Minibinder design against peptide deformylase

The target is peptide deformylase from Candidatus Acetothermia bacterium.

Target sequence: MEIRKYGDAILRRKALPIKNIGGTEPWNDGEVQEIVELMVEAMLRADGVGIAAPQIGIAKRVIILNLPDRLHAIVNPEIVWASEDEEPAFEGCLSIPAVRAEIIRKRAVKVKGFDLQGQELIIDAEGDVARVVQHEIDHLDGILFIDYLSKAKRTSLLKEYYRKLNQKELPREKL

Starting binder sequence: SDEEEEREFERLMRAKAANYEEFLDALYPERGGEARRRFERLLRRMQRAEARFIRRWMRRDYDA

In silico complex, binder last:
């Protein structure tokens, strides 16, 4: 599956939850398994640290975090607490390749969801991990990182993106 | 220090490899299926690039 790029309507849709999670053995009835397979392959080909299912054209609430110490799949993730402290850092998105911007995120978040075995999980994330998970959950709500920029900065960033796209300067998938 | 960074790098490599096994078992609890074997091959491809990936993470040179 190819990664959907900026301008694709799927990136603006609100994704639907996975139903019946934790219902049967195995709990995921094959739907989550298939979604996760496709997401991991797409993320690997693009060298991403995370991906959300809408980025491969699937309007379902599934995210993958490719962290240094673990590959993490989270079904129906929800931020249930966030720190008041915030931190700026540069972000990029697989759906808007070759451009980056400084984005302010919550420094720490608590995320609830379900693991691949259908068990409820709670993740306390800080720093870069918190940033990535906030980015991926935003995709499930049709929110892109450029939405946090001023109109002027967003316009400038998108001009750079389209220039690179038209000149074929975008990164190629490695697989 | 350089030694501390190298030890952290090696720790991350070992943790990630162990996690790939857990991930595979969580996604495919039953053995012998073609889907399991196909995904295992995908994870091995990820493992071959793992050192480069971890270095990019440590430099904050990543996209989501």

All structures and effects described here come from computation, and none has been measured by experiment.

1. The binder takes four edits, Leu12→Trp, Leu43→Phe, Arg60→Tyr and Asp63→Arg, and scores below the starting design, which remains the reference. In the binder's tail, Asp63 forms a backbone hydrogen bond with target Val49 and a salt bridge with target Arg100, whereas Arg63 only grazes the surface. Tyr60 gives up salt bridges to target Glu87 and Asp128, though it packs on Asp128 and bonds to Arg100 through its backbone. Trp12 keeps target Pro68 but loses Asp69, and Phe43 adds packing on target Val40, Leu44 and Leu71. The loosened tail is a plausible cause, but no single edit can be blamed.

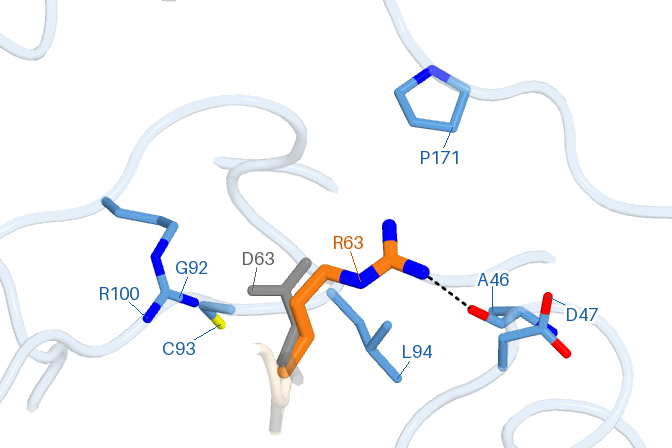
Asp63→Arg near target Asp47, Gly92, Leu94 and Arg100, with the old side chain in gray, the new one in orange and target residues in blue. Here and below, any dashes link polar atoms that lie close in one sampled model; the discussion ignores those that don't recur across predictions.

2. With Lys16→Phe and Tyr28→Glu, predicted binding is weaker, and neither edit is kept. Lys16, in the binder's first helix, hydrogen-bonds to target Asn66 and the backbone of Leu67. A phenyl ring cannot donate these bonds, and Phe16 engages only target Pro68. In the loop after that helix, Glu28 loses the tyrosine's packing on target Gln33 and Glu37 and its hydrogen bond to Glu37, leaving a backbone bond to Gln33. It also brings negative charge toward an acidic residue. Either change could account for the decline.

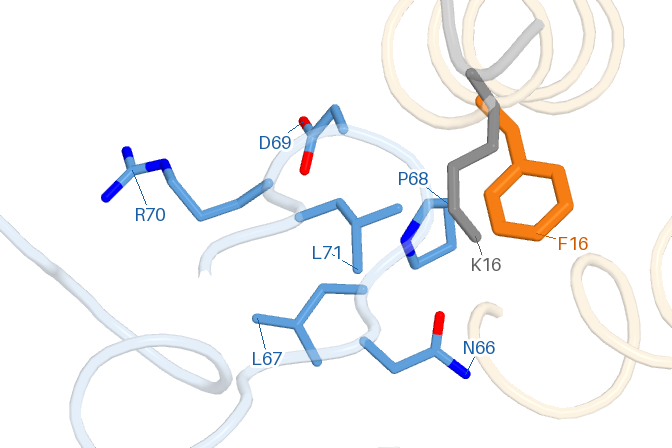
Lys16→Phe beside the target stretch from Asn66 to Leu71.

3. Arg60→His scores about level with the reference and is not carried forward. The binder's arginine forms salt bridges with target Glu87 and Asp128 but also lies near the positive target Arg131. Histidine replaces all this with a hydrogen bond to Asp128. The salt bridges seem to bring little net benefit, perhaps because the nearby like charge offsets them.

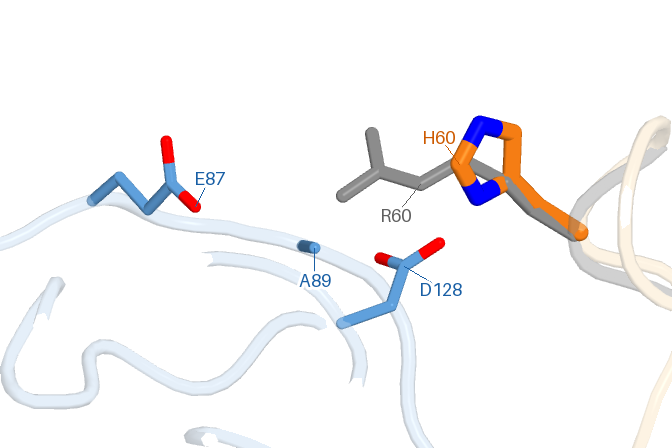
Arg60→His with target Glu87, Ala89 and Asp128.

4. Asp63→Val strengthens predicted binding, and this design becomes the reference. Valine keeps the backbone hydrogen bond to target Val49 and extends the packing from target Gly92 to Cys93 and Leu94, at the price of the salt bridge to target Arg100. Since the edit is made alone, the gain belongs to it. A compact nonpolar side chain apparently suits this spot better than a carboxylate, which is costly to strip of water.

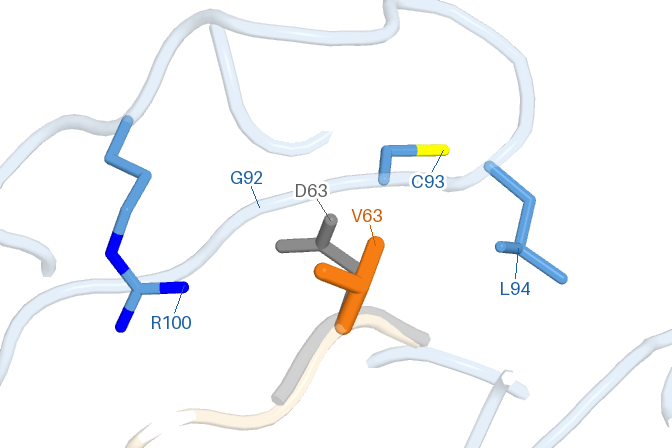
Asp63→Val with target Gly92, Cys93, Leu94 and Arg100.

5. Phe39→Met and Ala49→Arg, both in the binder's second helix, together score above the reference and are carried forward. Met39 packs on target Glu37 and Val40, just as the phenylalanine does. Ala49 has no steady contact, while the longer Arg49 reaches the backbone of target Leu44 with a hydrogen bond. Elsewhere, binder Phe23 shifts from target Val36 and Ala73 to Val40, and binder Trp57 gains a bond to the backbone of target Asn66. The arginine's reach is an appealing explanation, but the flexible methionine may also help the helices settle.

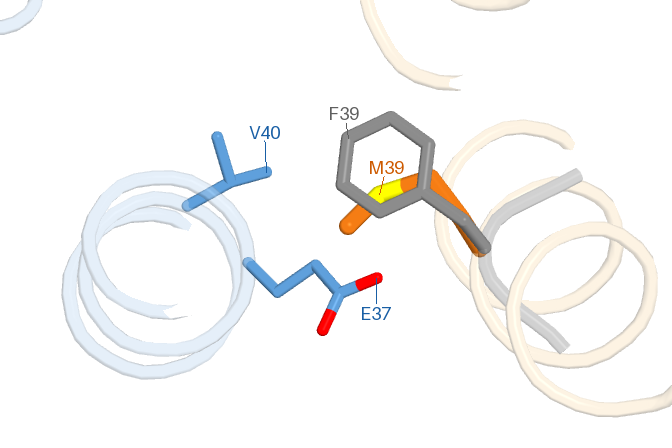
Phe39→Met against target Glu37 and Val40.

6. Arg60→Gly leaves predicted binding essentially unchanged, so the reference stands. Glycine forfeits the salt bridges to target Glu87 and Asp128 and merely brushes target Arg100, while binder Trp57 loses some of its contacts. That removing the whole side chain costs so little supports the view that position 60 is not an anchor.

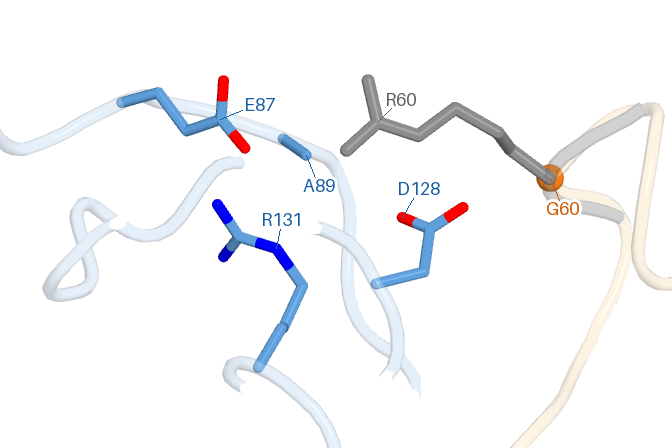
Arg60→Gly with target Glu87, Asp128 and Arg131.

7. The pair Arg60→Tyr and Ala64→Gly scores far below the reference and is dropped. Neither new residue holds a steady contact. The binder's terminal Ala64 normally packs on target His135 and makes a backbone hydrogen bond with target Gly92, and both interactions disappear. So does the salt bridge from binder Arg56 to target Asp47. Glycine may leave the chain end too flexible to stay seated. Tyrosine could also be at fault, since tolerance of histidine and glycine at position 60 need not extend to a larger ring.

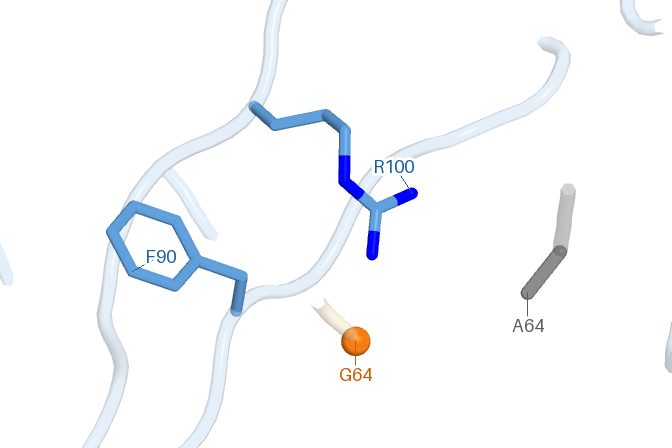
Ala64→Gly near target Phe90 and Arg100, with the old binder superimposed on the new pose.

8. Arg31→Pro with Ala64→Ile makes no appreciable difference to the score, and the reference is retained. Binder position 31 is a loop residue with no steady target contact in either form. Ile64 still packs on target His135, adds Val49, Glu91, Arg131 and Val132, and moves its backbone bond from target Gly92 to Cys93. However, binder Val63 loses target Cys93 and Leu94, and binder Tyr62 loses target Val132. The larger residue seems to gain its contacts at its neighbours' expense.

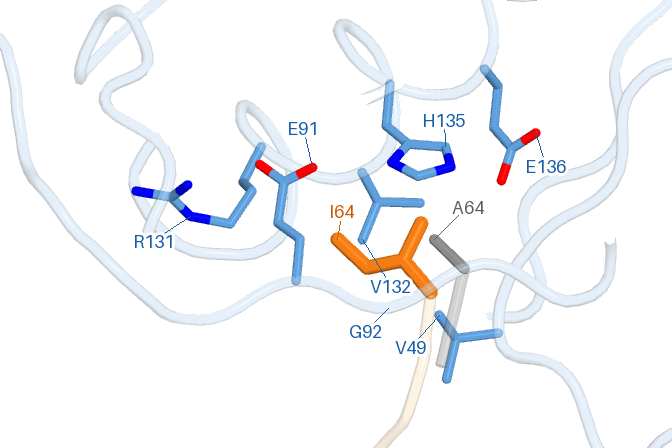
Ala64→Ile among target Val49, Glu91, Gly92, Arg131, Val132 and His135.

9. Predicted binding is weaker with Phe53→Gln, which is not kept. Phe53, on the binder's second helix, packs against target Val49 and Asn66. Glutamine gives up both for a hydrogen bond to the backbone of target Asp47. The likely reading is that a flexible polar side chain is a poor substitute for a nonpolar one here, even when it finds a bonding partner.

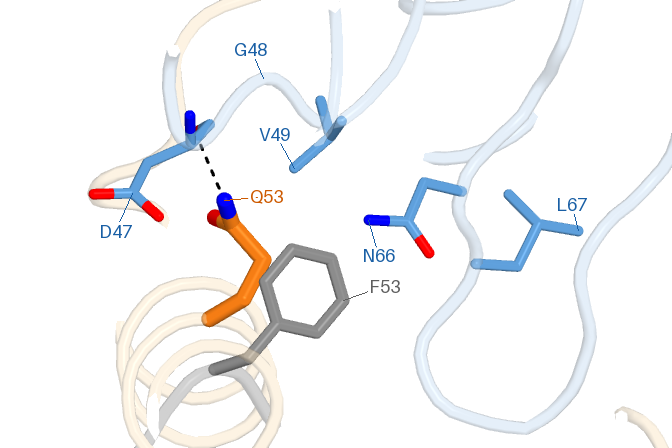
Phe53→Gln with target Asp47, Val49 and Asn66.

10. Trp57→Arg falls far below the reference and is discarded. The tryptophan, late in the binder's second helix, packs on target Val49, Leu67, Pro68, Asp128, Val129 and Val132 and hydrogen-bonds to the backbone of Asn66. Arginine makes no steady contact, despite the acidic Asp128 in that pocket. Binder Phe53 and Ile54 lose their packing too, and new polar contacts from binder Glu50 and Asp61 do not compensate. The broad indole ring appears both to fill a largely hydrophobic pocket and to hold this end of the helix in place.

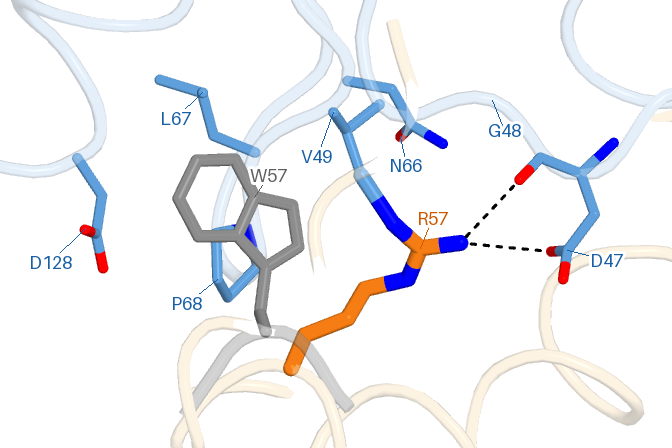
Trp57→Arg with target Val49, Asn66, Leu67, Pro68 and Asp128.

11. Phe23→Tyr, Leu27→Met, Arg31→Lys and Tyr62→Phe together give weaker predicted binding, and the reference stays. Tyr23 keeps the packing on target Val40, Leu71 and Leu116, Met27 keeps the leucine's partners and adds target Glu37, and Lys31 remains out of contact. Phe62 retains its packing but lacks the hydroxyl that bonds to target Asp128. Binder Tyr28, Met39 and Trp57 each lose some packing. These changes are modest, and the contacts do not single out a cause.

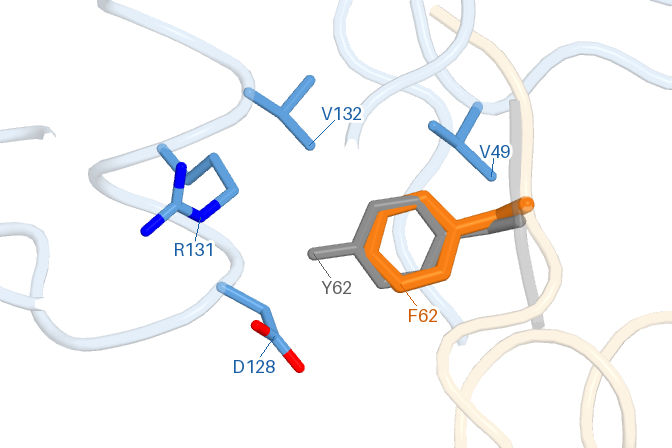
Tyr62→Phe with target Val49, Asp128, Arg131 and Val132.

12. Combining Leu12→Phe, Asn19→Ser, Phe53→Val and Arg60→His raises the score above the reference, and all four edits are carried forward. Phe12 still packs on target Pro68 and Asp69, and Ser19 preserves both the packing on target Arg70 and the bond to the backbone of Leu71. Val53 leaves target Val49 and Asn66 for Asp47, so the contacts lost in trial 9 are not indispensable. His60 bonds to target Asp128 and, through its backbone, to Arg100, without the like-charge encounter with Arg131. Binder Lys16 also gains target Pro68, and binder Phe23 regains target Val36. Arg60→His is neutral alone in trial 3, so the benefit may come from the other edits or from the combination.

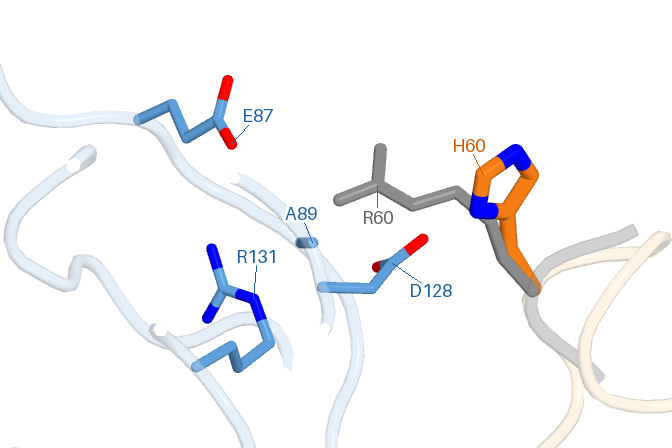
Arg60→His with target Glu87, Asp128 and Arg131.

13. Leu27→Ala and Leu43→Glu weaken predicted binding and are not adopted. Leu27, at the end of the binder's first helix, packs on target Gln33, Val36 and Leu116. Alanine keeps Leu116 and makes a backbone bond to Gln33, but no longer reaches Val36. Leu43 lightly touches target Val40, Leu44 and Leu71, whereas Glu43 makes no steady contact. Both edits take nonpolar surface away from the same hydrophobic patch, which probably explains the loss, though their shares are unknown.

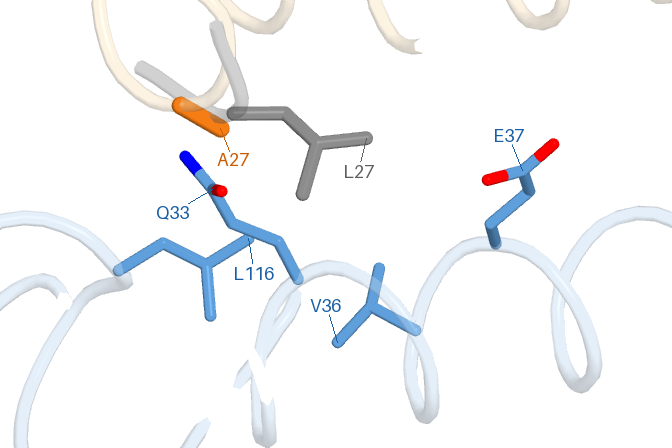
Leu27→Ala with target Gln33, Val36, Glu37 and Leu116.

14. Tyr62→Leu scores much the same as the reference, which stays in place. Leucine loses the hydrogen bond to target Asp128 and the packing on Val49, but still packs on Asp128 and Val132 and adds Arg131. Its backbone bond moves from target Arg100 to Gly92. Neither ring nor hydroxyl seems essential at this binder position, which cautions against blaming trial 11 on the missing hydroxyl alone.

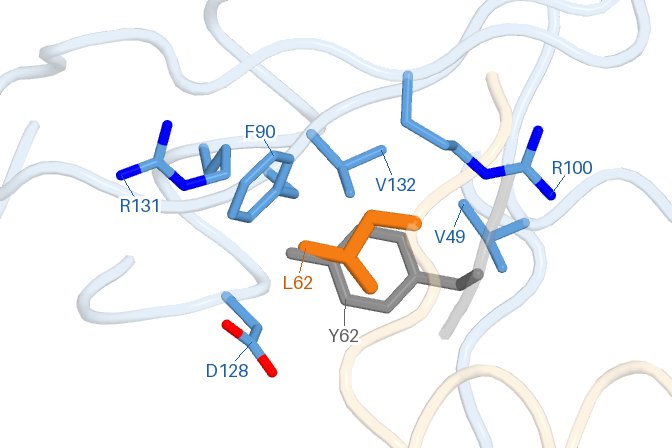
Tyr62→Leu with target Val49, Arg100, Asp128, Arg131 and Val132.

15. With Leu27→Lys and Leu42→Ser, predicted binding is far weaker, and both edits are dropped. Lys27 leaves target Gln33, Val36 and Leu116 and only skims Gln117. Ser42, in the binder's second helix, loses the leucine's packing on target Glu41 and Leu44. The disruption spreads, as binder Ser19 and Tyr20 let go of target Leu71 and binder Phe23 loses target Val36. Replacing a leucine with a polar residue on each helix probably unseats the pair from the hydrophobic patch.

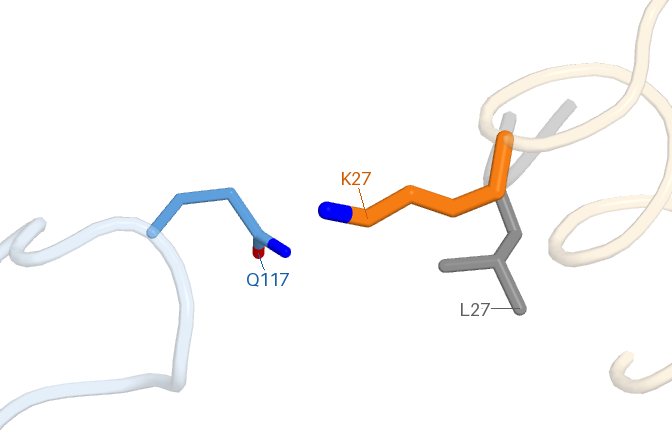
Leu27→Lys near target Gln117, with the old binder superimposed on the new pose.

16. Phe23→Leu with Ala64→Pro scores below the reference and is not kept. Phe23 spans target Val36, Val40, Leu71 and Leu116, but the smaller leucine reaches only Leu71. Pro64 packs on target Glu91, Val132 and His135, yet loses the backbone bonds to Gly92 and His135, in keeping with proline's constrained backbone and lack of an amide hydrogen. Either loss could be responsible.

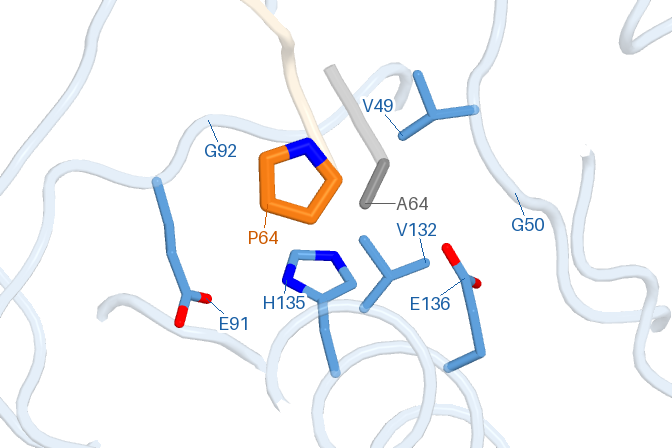
Ala64→Pro with target Glu91, Gly92, Val132 and His135.

The best design is the one from trial 12, carrying Leu12→Phe, Asn19→Ser, Phe39→Met, Ala49→Arg, Phe53→Val, Arg60→His and Asp63→Val. It scores far above the starting design, and its interface is predicted with confidence.

Final binder sequence: SDEEEEREFERFMRAKAASYEEFLDALYPERGGEARRRMERLLRRMQRREARVIRRWMRHDYVA

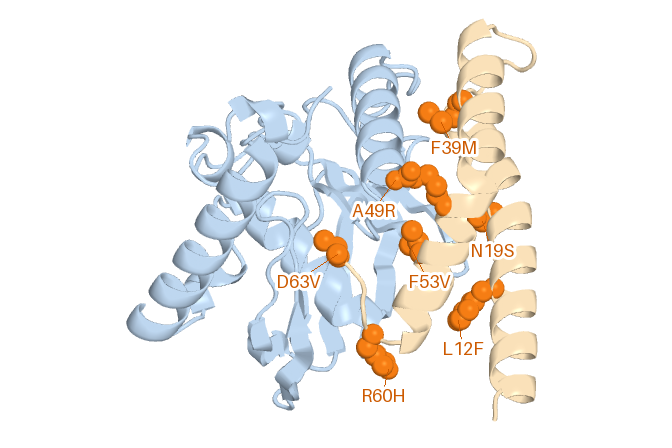
The final complex, with the target in pale blue, the binder in pale orange and side chains that differ from the start as orange spheres.

The predictions favor a binder with hydrophobic anchors and a well-seated tail. The clearest anchor is Trp57, in the pocket lined by target Val49, Leu67, Pro68, Val129 and Val132, where arginine fares very badly. Binder Phe23, Leu27, Met39 and Leu42 cover the patch around target Val36, Val40, Leu44, Leu71 and Leu116. The evidence there comes from combined edits, but it argues against smaller or polar side chains at 23, 27 and 42.

In the tail, the predictions favor valine over aspartate at binder position 63, against target Gly92, Cys93 and Leu94. Position 64 accepts alanine or isoleucine, each with a backbone bond to the target, while glycine and proline appear only in lower-scoring designs. Position 62 takes tyrosine or leucine. Position 60 needs no salt bridge, although both designs with tyrosine there score lower, and position 53 is best kept nonpolar.

Among the polar contacts, the better-scoring designs retain binder Lys16 against target Asn66 and Leu67 and binder Tyr28 against target Glu37. In the final design, binder Arg49 also pairs with target Asp47. Such bonds appear most useful alongside intact packing, and the predictions give little support for trading a hydrophobic anchor to gain one.